Side-chain replacements in a minibinder against a Streptomyces secreted protein

A proline set within a β-strand stood out at the binding site, among leucines and threonines. It belonged to the target, a secreted protein from Streptomyces, or possibly one domain of it. All structures and binding effects described here were predicted by computation, and none was measured.

Target sequence: MAAALCGLVLLTGSSSAAAPPALAHEPVLCLGSENTAFFPGLSLTPRPTQIDGHASYSCSGGAAEPVAAGGHIHGEASAASCVDVHSLPAQPKPSKEIVHYADGAKSVIDYTSAPLVTRVAGALVLTLHGPVVAGRGKDAEATRTITLLPGRLPTACLAAEGLGHCTGPVSLLIAPRS

Starting 65-residue minibinder: GRVRIRDGVVVDDDGRRLPARIYLYPFPQDGRHYVQILILYRDADGNWKPIIVVVEDDALARRLR

Here is the predicted structure of the unmutated complex.
């Protein structure tokens, strides 16, 4: 029964609610929530959509303690709805994020790979990859994941104007390339 | 919600046991209680990889509050 994930994961104990202190060689991992806005709103009819996200992160891996951060991401989908999101591979504009850390640093990220859209337990999970092009973690690879619409369609999806925004958990991993 | 952290192991397709850190993030949405489970591990090639699972589980979410 161990074939459904990359492997079997075992919980070994409970630690405190706080993220562990960052080690000098660990990746930067930011966790939090994102308020994502859609222009136009998401309905059941796929249509070209601009997507703006504002994330509140807690980040570890670059300091002795977690550092609060804010992220602003902008992207475009060639066909987005409440049930599916598609991007044309030939689109010349990658999604971009700027992360502002509370210690004054920033990361500028170009998400250049084709977005991966998956369903996990009924939620849409959107994963973006790309390099950090400036600031903290420059030249490292970023992996960003936002969880949307976790299994139940909001009523706004049925309206012509659609769902204008939603909130979901977000993660950002900035890791050295091997 | 607050993030909870556990140690764990990922077993890859070749049977290798890879140390993992598991982040449990409870979040409510539309009157339902979800937990995002992020599994961070280093694959056999040394690359950091996330695995994301989202579950609706009121009992698990309550234990993590």
């Amino acid at each position: 029964m161990a074939a459904a994930l990359c492997g079997l994961v075992l919980l070994t104990g409970s630690s405190s609610a706080a993220a562990p202190p960052a080690l000098a060689h660990e990746p930067v991992l930011c966790l939090g929530s994102e308020n994502t806005a859609f222009f136009p709103g998401l309905s059941l009819t796929p249509r070209p959509t601009q997507i703006d996200g504002h994330a509140s992160y807690s980040c570890s891996g670059g300091a002795a303690e977690p550092v609060a951060a804010g992220g602003h991401i902008h992207g475009e989908a060639s066909a987005a709805s409440c049930v599916d999101v598609h991007s044309l591979p030939a689109q010349p504009k990658p999604s971009k994020e700027i992360v502002h850390y509370a210690d004054g640093a920033k990361s500028v990220i170009d998400y250049t790979s084709a977005p991966l859209v998956t369903r996990v337990a009924g939620a849409l999970v959107l994963t973006l990859h790309g390099p950090v092009v400036a600031g903290r973690g420059k030249d490292a690879e970023a992996t960003r994941t936002i969880t949307l619409l976790p299994g139940r369609l909001p009523t706004a999806c049925l309206a012509a104007e659609g769902l204008g925004h939603c909130t979901g958990p977000v993660s950002l991993l900035i890791a050295p390339r091997s | 919600g607050r993030v909870r952290i556990r140690d764990g192991v990922v077993v890859d397709d070749d049977g290798r046991r890879l140390p993992a850190r598991i982040y449990l993030y409870p979040f409510p949405q539309d009157g339902r209680h979800y937990v995002q489970i992020l599994i961070l591990y280093r694959d056999a090639d040394g690359n950091w990889k996330p695995i994301i699972v989202v579950v609706e589980d009121d009992a698990l979410a309550r234990r993590l509050r």

Relative to the starting design, D7E made the predicted interaction neither stronger nor weaker. On the binder's first strand, Glu7 kept the backbone hydrogen bonds that Asp7 had made with target Thr12, so side-chain length probably mattered little. The starting design remained the current lead.

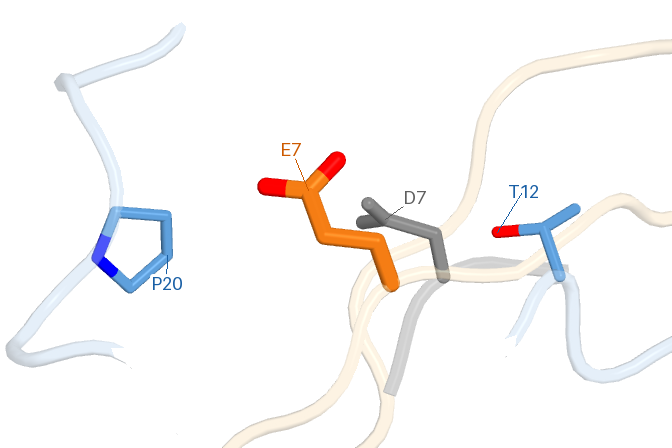
D7E is shown near target Thr12 and Pro20, with the old side chain gray, the new one orange and target residues blue. Each close-up shows one of several predicted models, with close polar atoms joined by dashes; the text goes by what most predictions agree on, which may be fewer bonds.

Applied to the current lead, R32Y was binding-neutral in the model. Arg32, on the binder's third strand, had no steady partner, whereas tyrosine lay against target Arg152. The binder also shifted, trading some contacts for others, and the replacement was not kept.

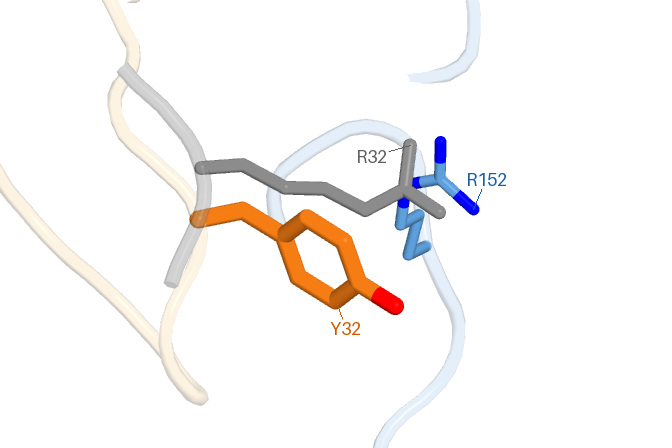
R32Y is shown with target Arg152.

With L40D, predicted binding weakened sharply. Leu40, on the third strand, had rested on target Leu173, but the aspartate variant could not be placed reliably. Burying a charge against a leucine is costly, which likely explained the loss.

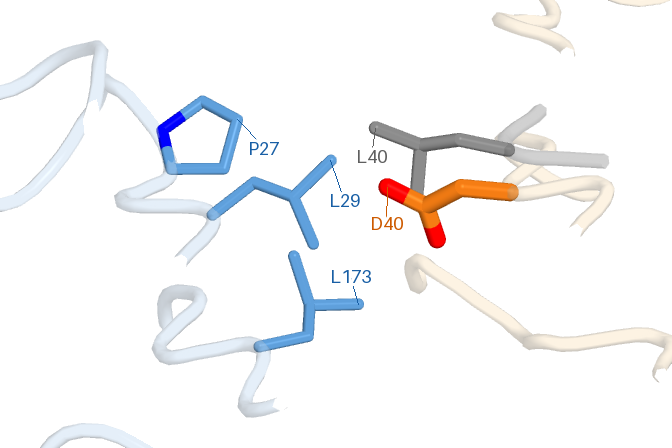
L40D is shown with target Pro27, Leu29 and Leu173.

Given V10M+V11S, the model expected diminished binding. On the first strand, Val10 had grazed target Leu8 and Val9, and Val11 had shared a backbone hydrogen bond with target Gly7. No dependable binding mode emerged. Losing strand-favoring valines may have loosened this pairing, though neither replacement was tested alone.

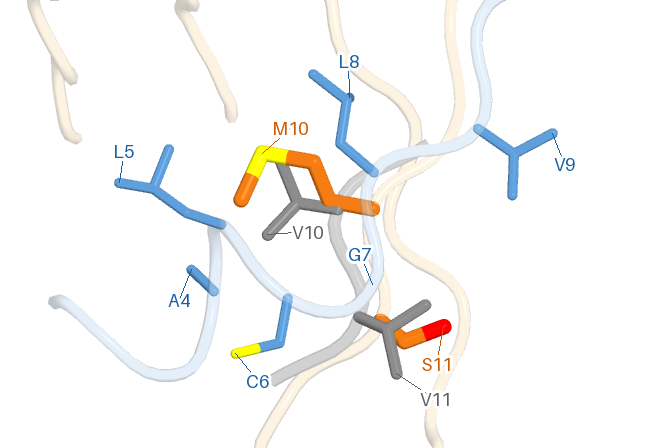
V10M+V11S is shown along target Ala4 through Val9.

The modelled interaction of the R4E+I5V+V11I variant kept about the strength of the current lead. The binder's opening loop lost Arg4's faint touch on target Ala17 and Ile5's contact with target Pro20. Ile11 only brushed target Gly7 and Leu8, without the backbone bond. These contacts seemed dispensable, and the lead was unchanged.

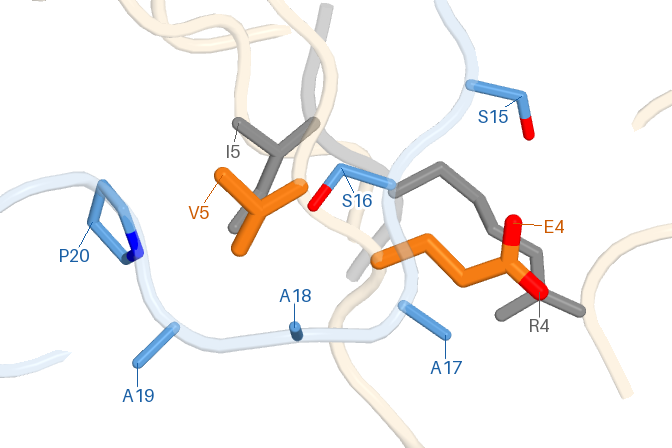
R4E+I5V is shown along target Ser15 through Pro20.

In the I5V variant, the predicted interaction was preserved. The shorter side chain again lost target Pro20, supporting the idea that this loop contact contributed little. Valine was not adopted.

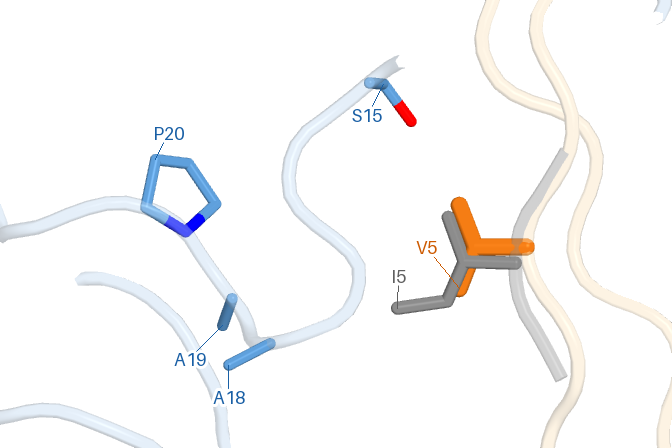
I5V is shown with target Ser15, Ala18, Ala19 and Pro20.

Relative to the current lead, I5Y+I22V made the predicted interaction stronger. Binder position 5 left target Pro20 to lie against target Ser16 and form a backbone hydrogen bond with it. On the second strand, Val22 kept target Leu11 but lost target Val9. Binder Val3 also moved from target Leu31 to Ser58. The new loop pairing may have helped, but its share was not isolated. Both replacements were carried forward.

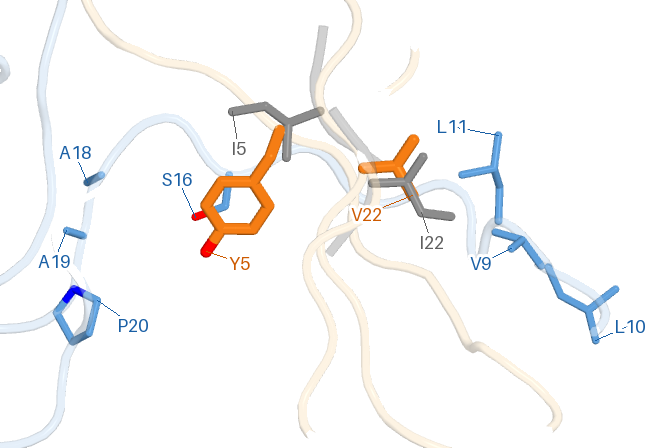
I5Y+I22V is shown with target Val9, Leu11, Ser16 and Pro20.

Applied to this new lead, V10K+V22A disfavored binding in the model. Lys10 met target Val9 more fully than valine had, and Ala22 still reached target Leu11. Elsewhere, contacts were both gained and lost, with binder Leu38 leaving target Leu29. This mixed picture did not clearly explain the decline.

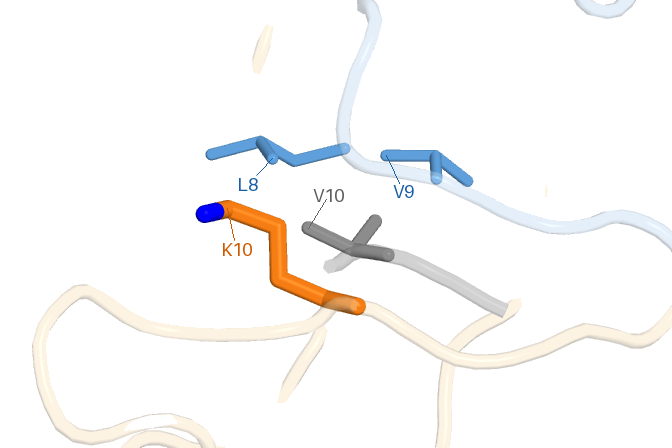
V10K is shown with target Leu8 and Val9.

With Q36W, computed binding weakened greatly. Gln36, on the third strand, had hydrogen-bonded to target Thr147 and leaned on target Pro169. Tryptophan kept both and added target Leu31, Val170 and Ser171. The contacts alone did not account for the loss, though the rigid ring may have crowded the interface.

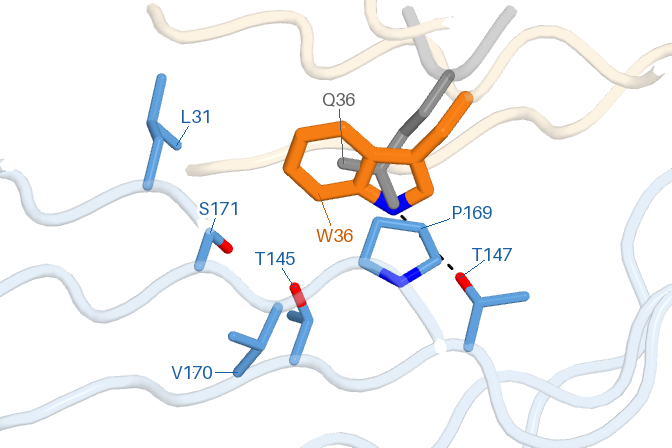
Q36W is shown with target Leu31, Thr147, Pro169, Val170 and Ser171.

Given Y5F+D13L+P50G, the model expected weaker binding. Phe5 lost the backbone bond to target Ser16, while binder loop position 13 skimmed target Cys6 as before. On the fourth strand, Gly50 gave up proline's contact with target Leu173. Either loss, or glycine's flexibility, could have been responsible.

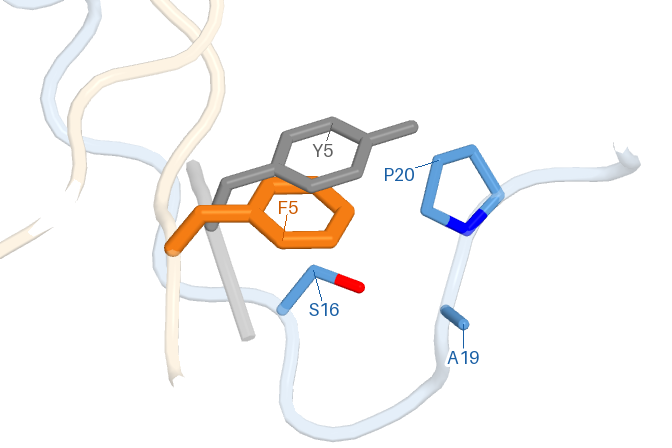
Y5F is shown with target Ser16, Ala19 and Pro20.

The predicted interaction of the L40W+V54I variant roughly matched that of the current lead. Trp40 retained target Leu173 and reached target Leu29 and Thr143, while fourth-strand position 54 exchanged target Ala123 and Leu149 for Val120. Binder Leu38 and Pro50 lost their leucine partners, perhaps offsetting the gains. A larger hydrophobic residue thus seemed tolerable at position 40, but neither replacement was kept.

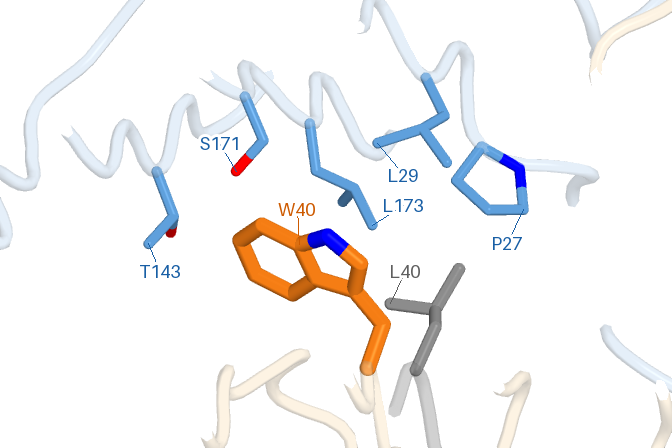
L40W is shown with target Leu29, Thr143 and Leu173.

In the Q36M variant, the modelled interaction was strengthened. Methionine gave up the hydrogen bond to target Thr147, kept target Pro169 and added target Leu31 and Val170. Nearby, binder Tyr25 moved onto target Leu31, and binder Phe27 gained target Ser33 and Thr167. Tryptophan had reached the same nonpolar patch, so methionine's advantage plausibly lay in its slim, flexible shape. This variant became the current lead.

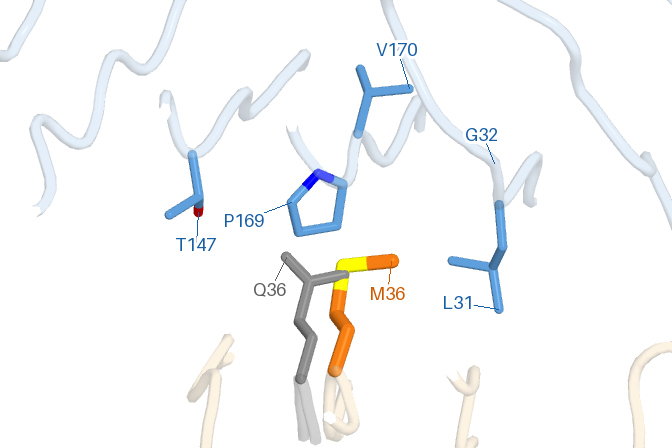
Q36M is shown with target Leu31, Thr147, Pro169 and Val170.

Relative to that lead, D13L+Y23V made the predicted interaction far weaker. Second-strand Tyr23 had covered target Leu29 and Leu31, which valine hardly reached, and Leu13 lost a faint touch on target Leu5. The binder shifted and shed backbone bonds to target Leu10 and Thr12. Removing the ring was a plausible cause, although D13L appeared only in unfavorable combinations and could not be excluded.

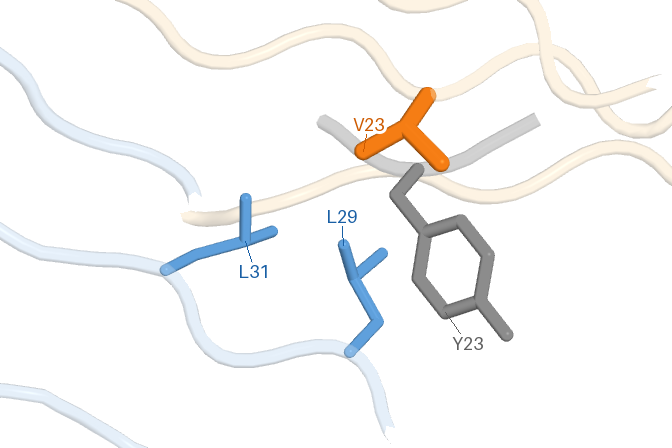
Y23V is shown with target Leu29 and Leu31.

Applied to the current lead, Y34V+L40G+P50V strongly disfavored predicted binding. Third-strand Tyr34 had rested on target Leu149, and binder Leu40 and Pro50 on target Leu173. Afterward, the model found no convincing arrangement of the complex. Stripping away so much hydrophobic surface probably contributed, but the individual effects could not be separated.

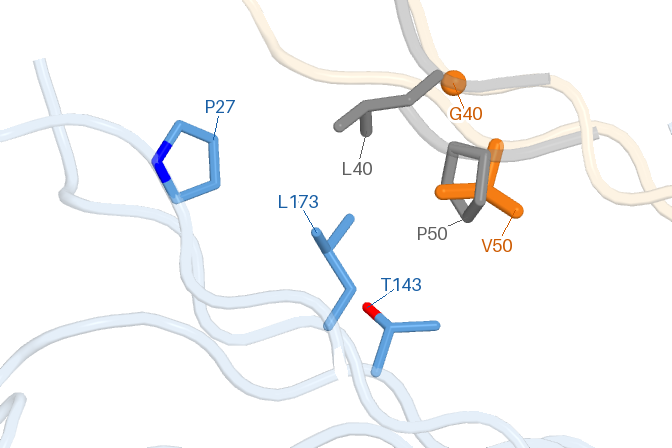
L40G+P50V is shown with target Pro27, Thr143 and Leu173.

With D7P+L24F+L38F, predicted binding improved. Pro7, which has no backbone amide hydrogen, lost the bonds to target Thr12, and second-strand position 24 had no steady target contact before or after. On the third strand, Leu38 had touched only target Leu29, whereas Phe38 spanned target Leu29, Leu31 and Ser171. That broader cover may have outweighed the lost backbone pairing, although no variant isolated it. All three replacements were carried forward.

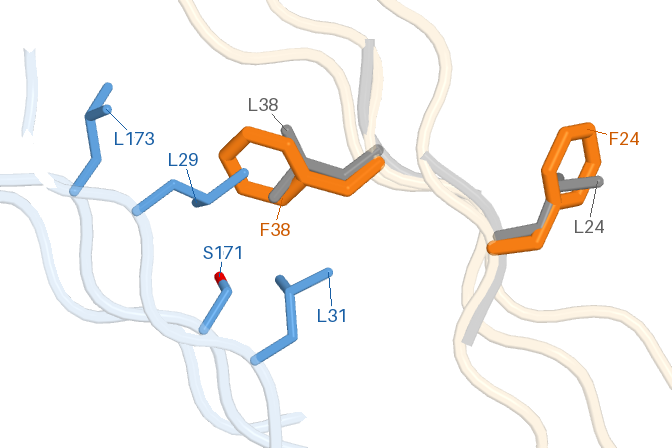
L24F+L38F is shown with target Leu29, Leu31, Ser171 and Leu173.

Given F38R, the model expected greatly diminished binding. The ring over target Leu29, Leu31 and Ser171 was gone, and the binder's placement became uncertain. As at position 40, a charge appeared poorly suited to a leucine-rich surface, so Phe38 stayed.

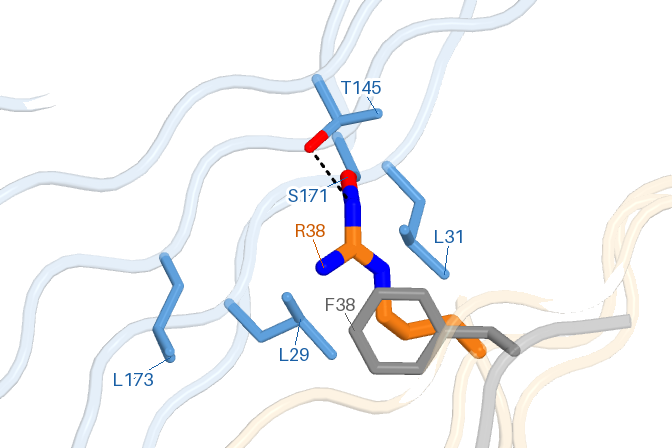
F38R is shown with target Leu29, Leu31, Thr145, Ser171 and Leu173.

The best design overall carried I5Y+D7P+I22V+L24F+Q36M+L38F. It was predicted to bind far better than the starting design, with a confidently modelled interface.

Final sequence: GRVRYRPGVVVDDDGRRLPARVYFYPFPQDGRHYVMIFILYRDADGNWKPIIVVVEDDALARRLR

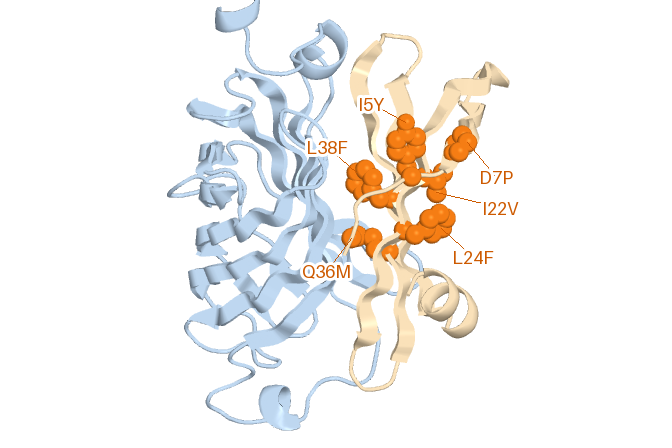
The final complex is shown with the target pale blue, the binder pale orange and the side chains that differ from the start as orange spheres.

The predictions favored a hydrophobic binder sheet laid across target Leu29, Leu31, Pro169 and Leu173. The clearest preference was for a flexible, nonpolar methionine at binder position 36. Aromatic rings at positions 23 and 38 also appeared favorable, largely on evidence from combined replacements. Position 40 suited leucine and seemed to tolerate tryptophan, with Pro50 sharing its partner and Tyr34 covering target Leu149. Binder Tyr25, Phe27 and Trp48 extended the interface, and binder Arg21 formed a salt bridge with target Glu26, but these were never varied.

Contacts with the target's N-terminal stretch seemed less important, as none persisted in the final model. The predictions argued against a charge at binder position 38 or 40, a bulky ring at 36, and combinations that shrank the side chains covering the target's leucines. They appeared to reward a suitable shape more than simply touching additional residues.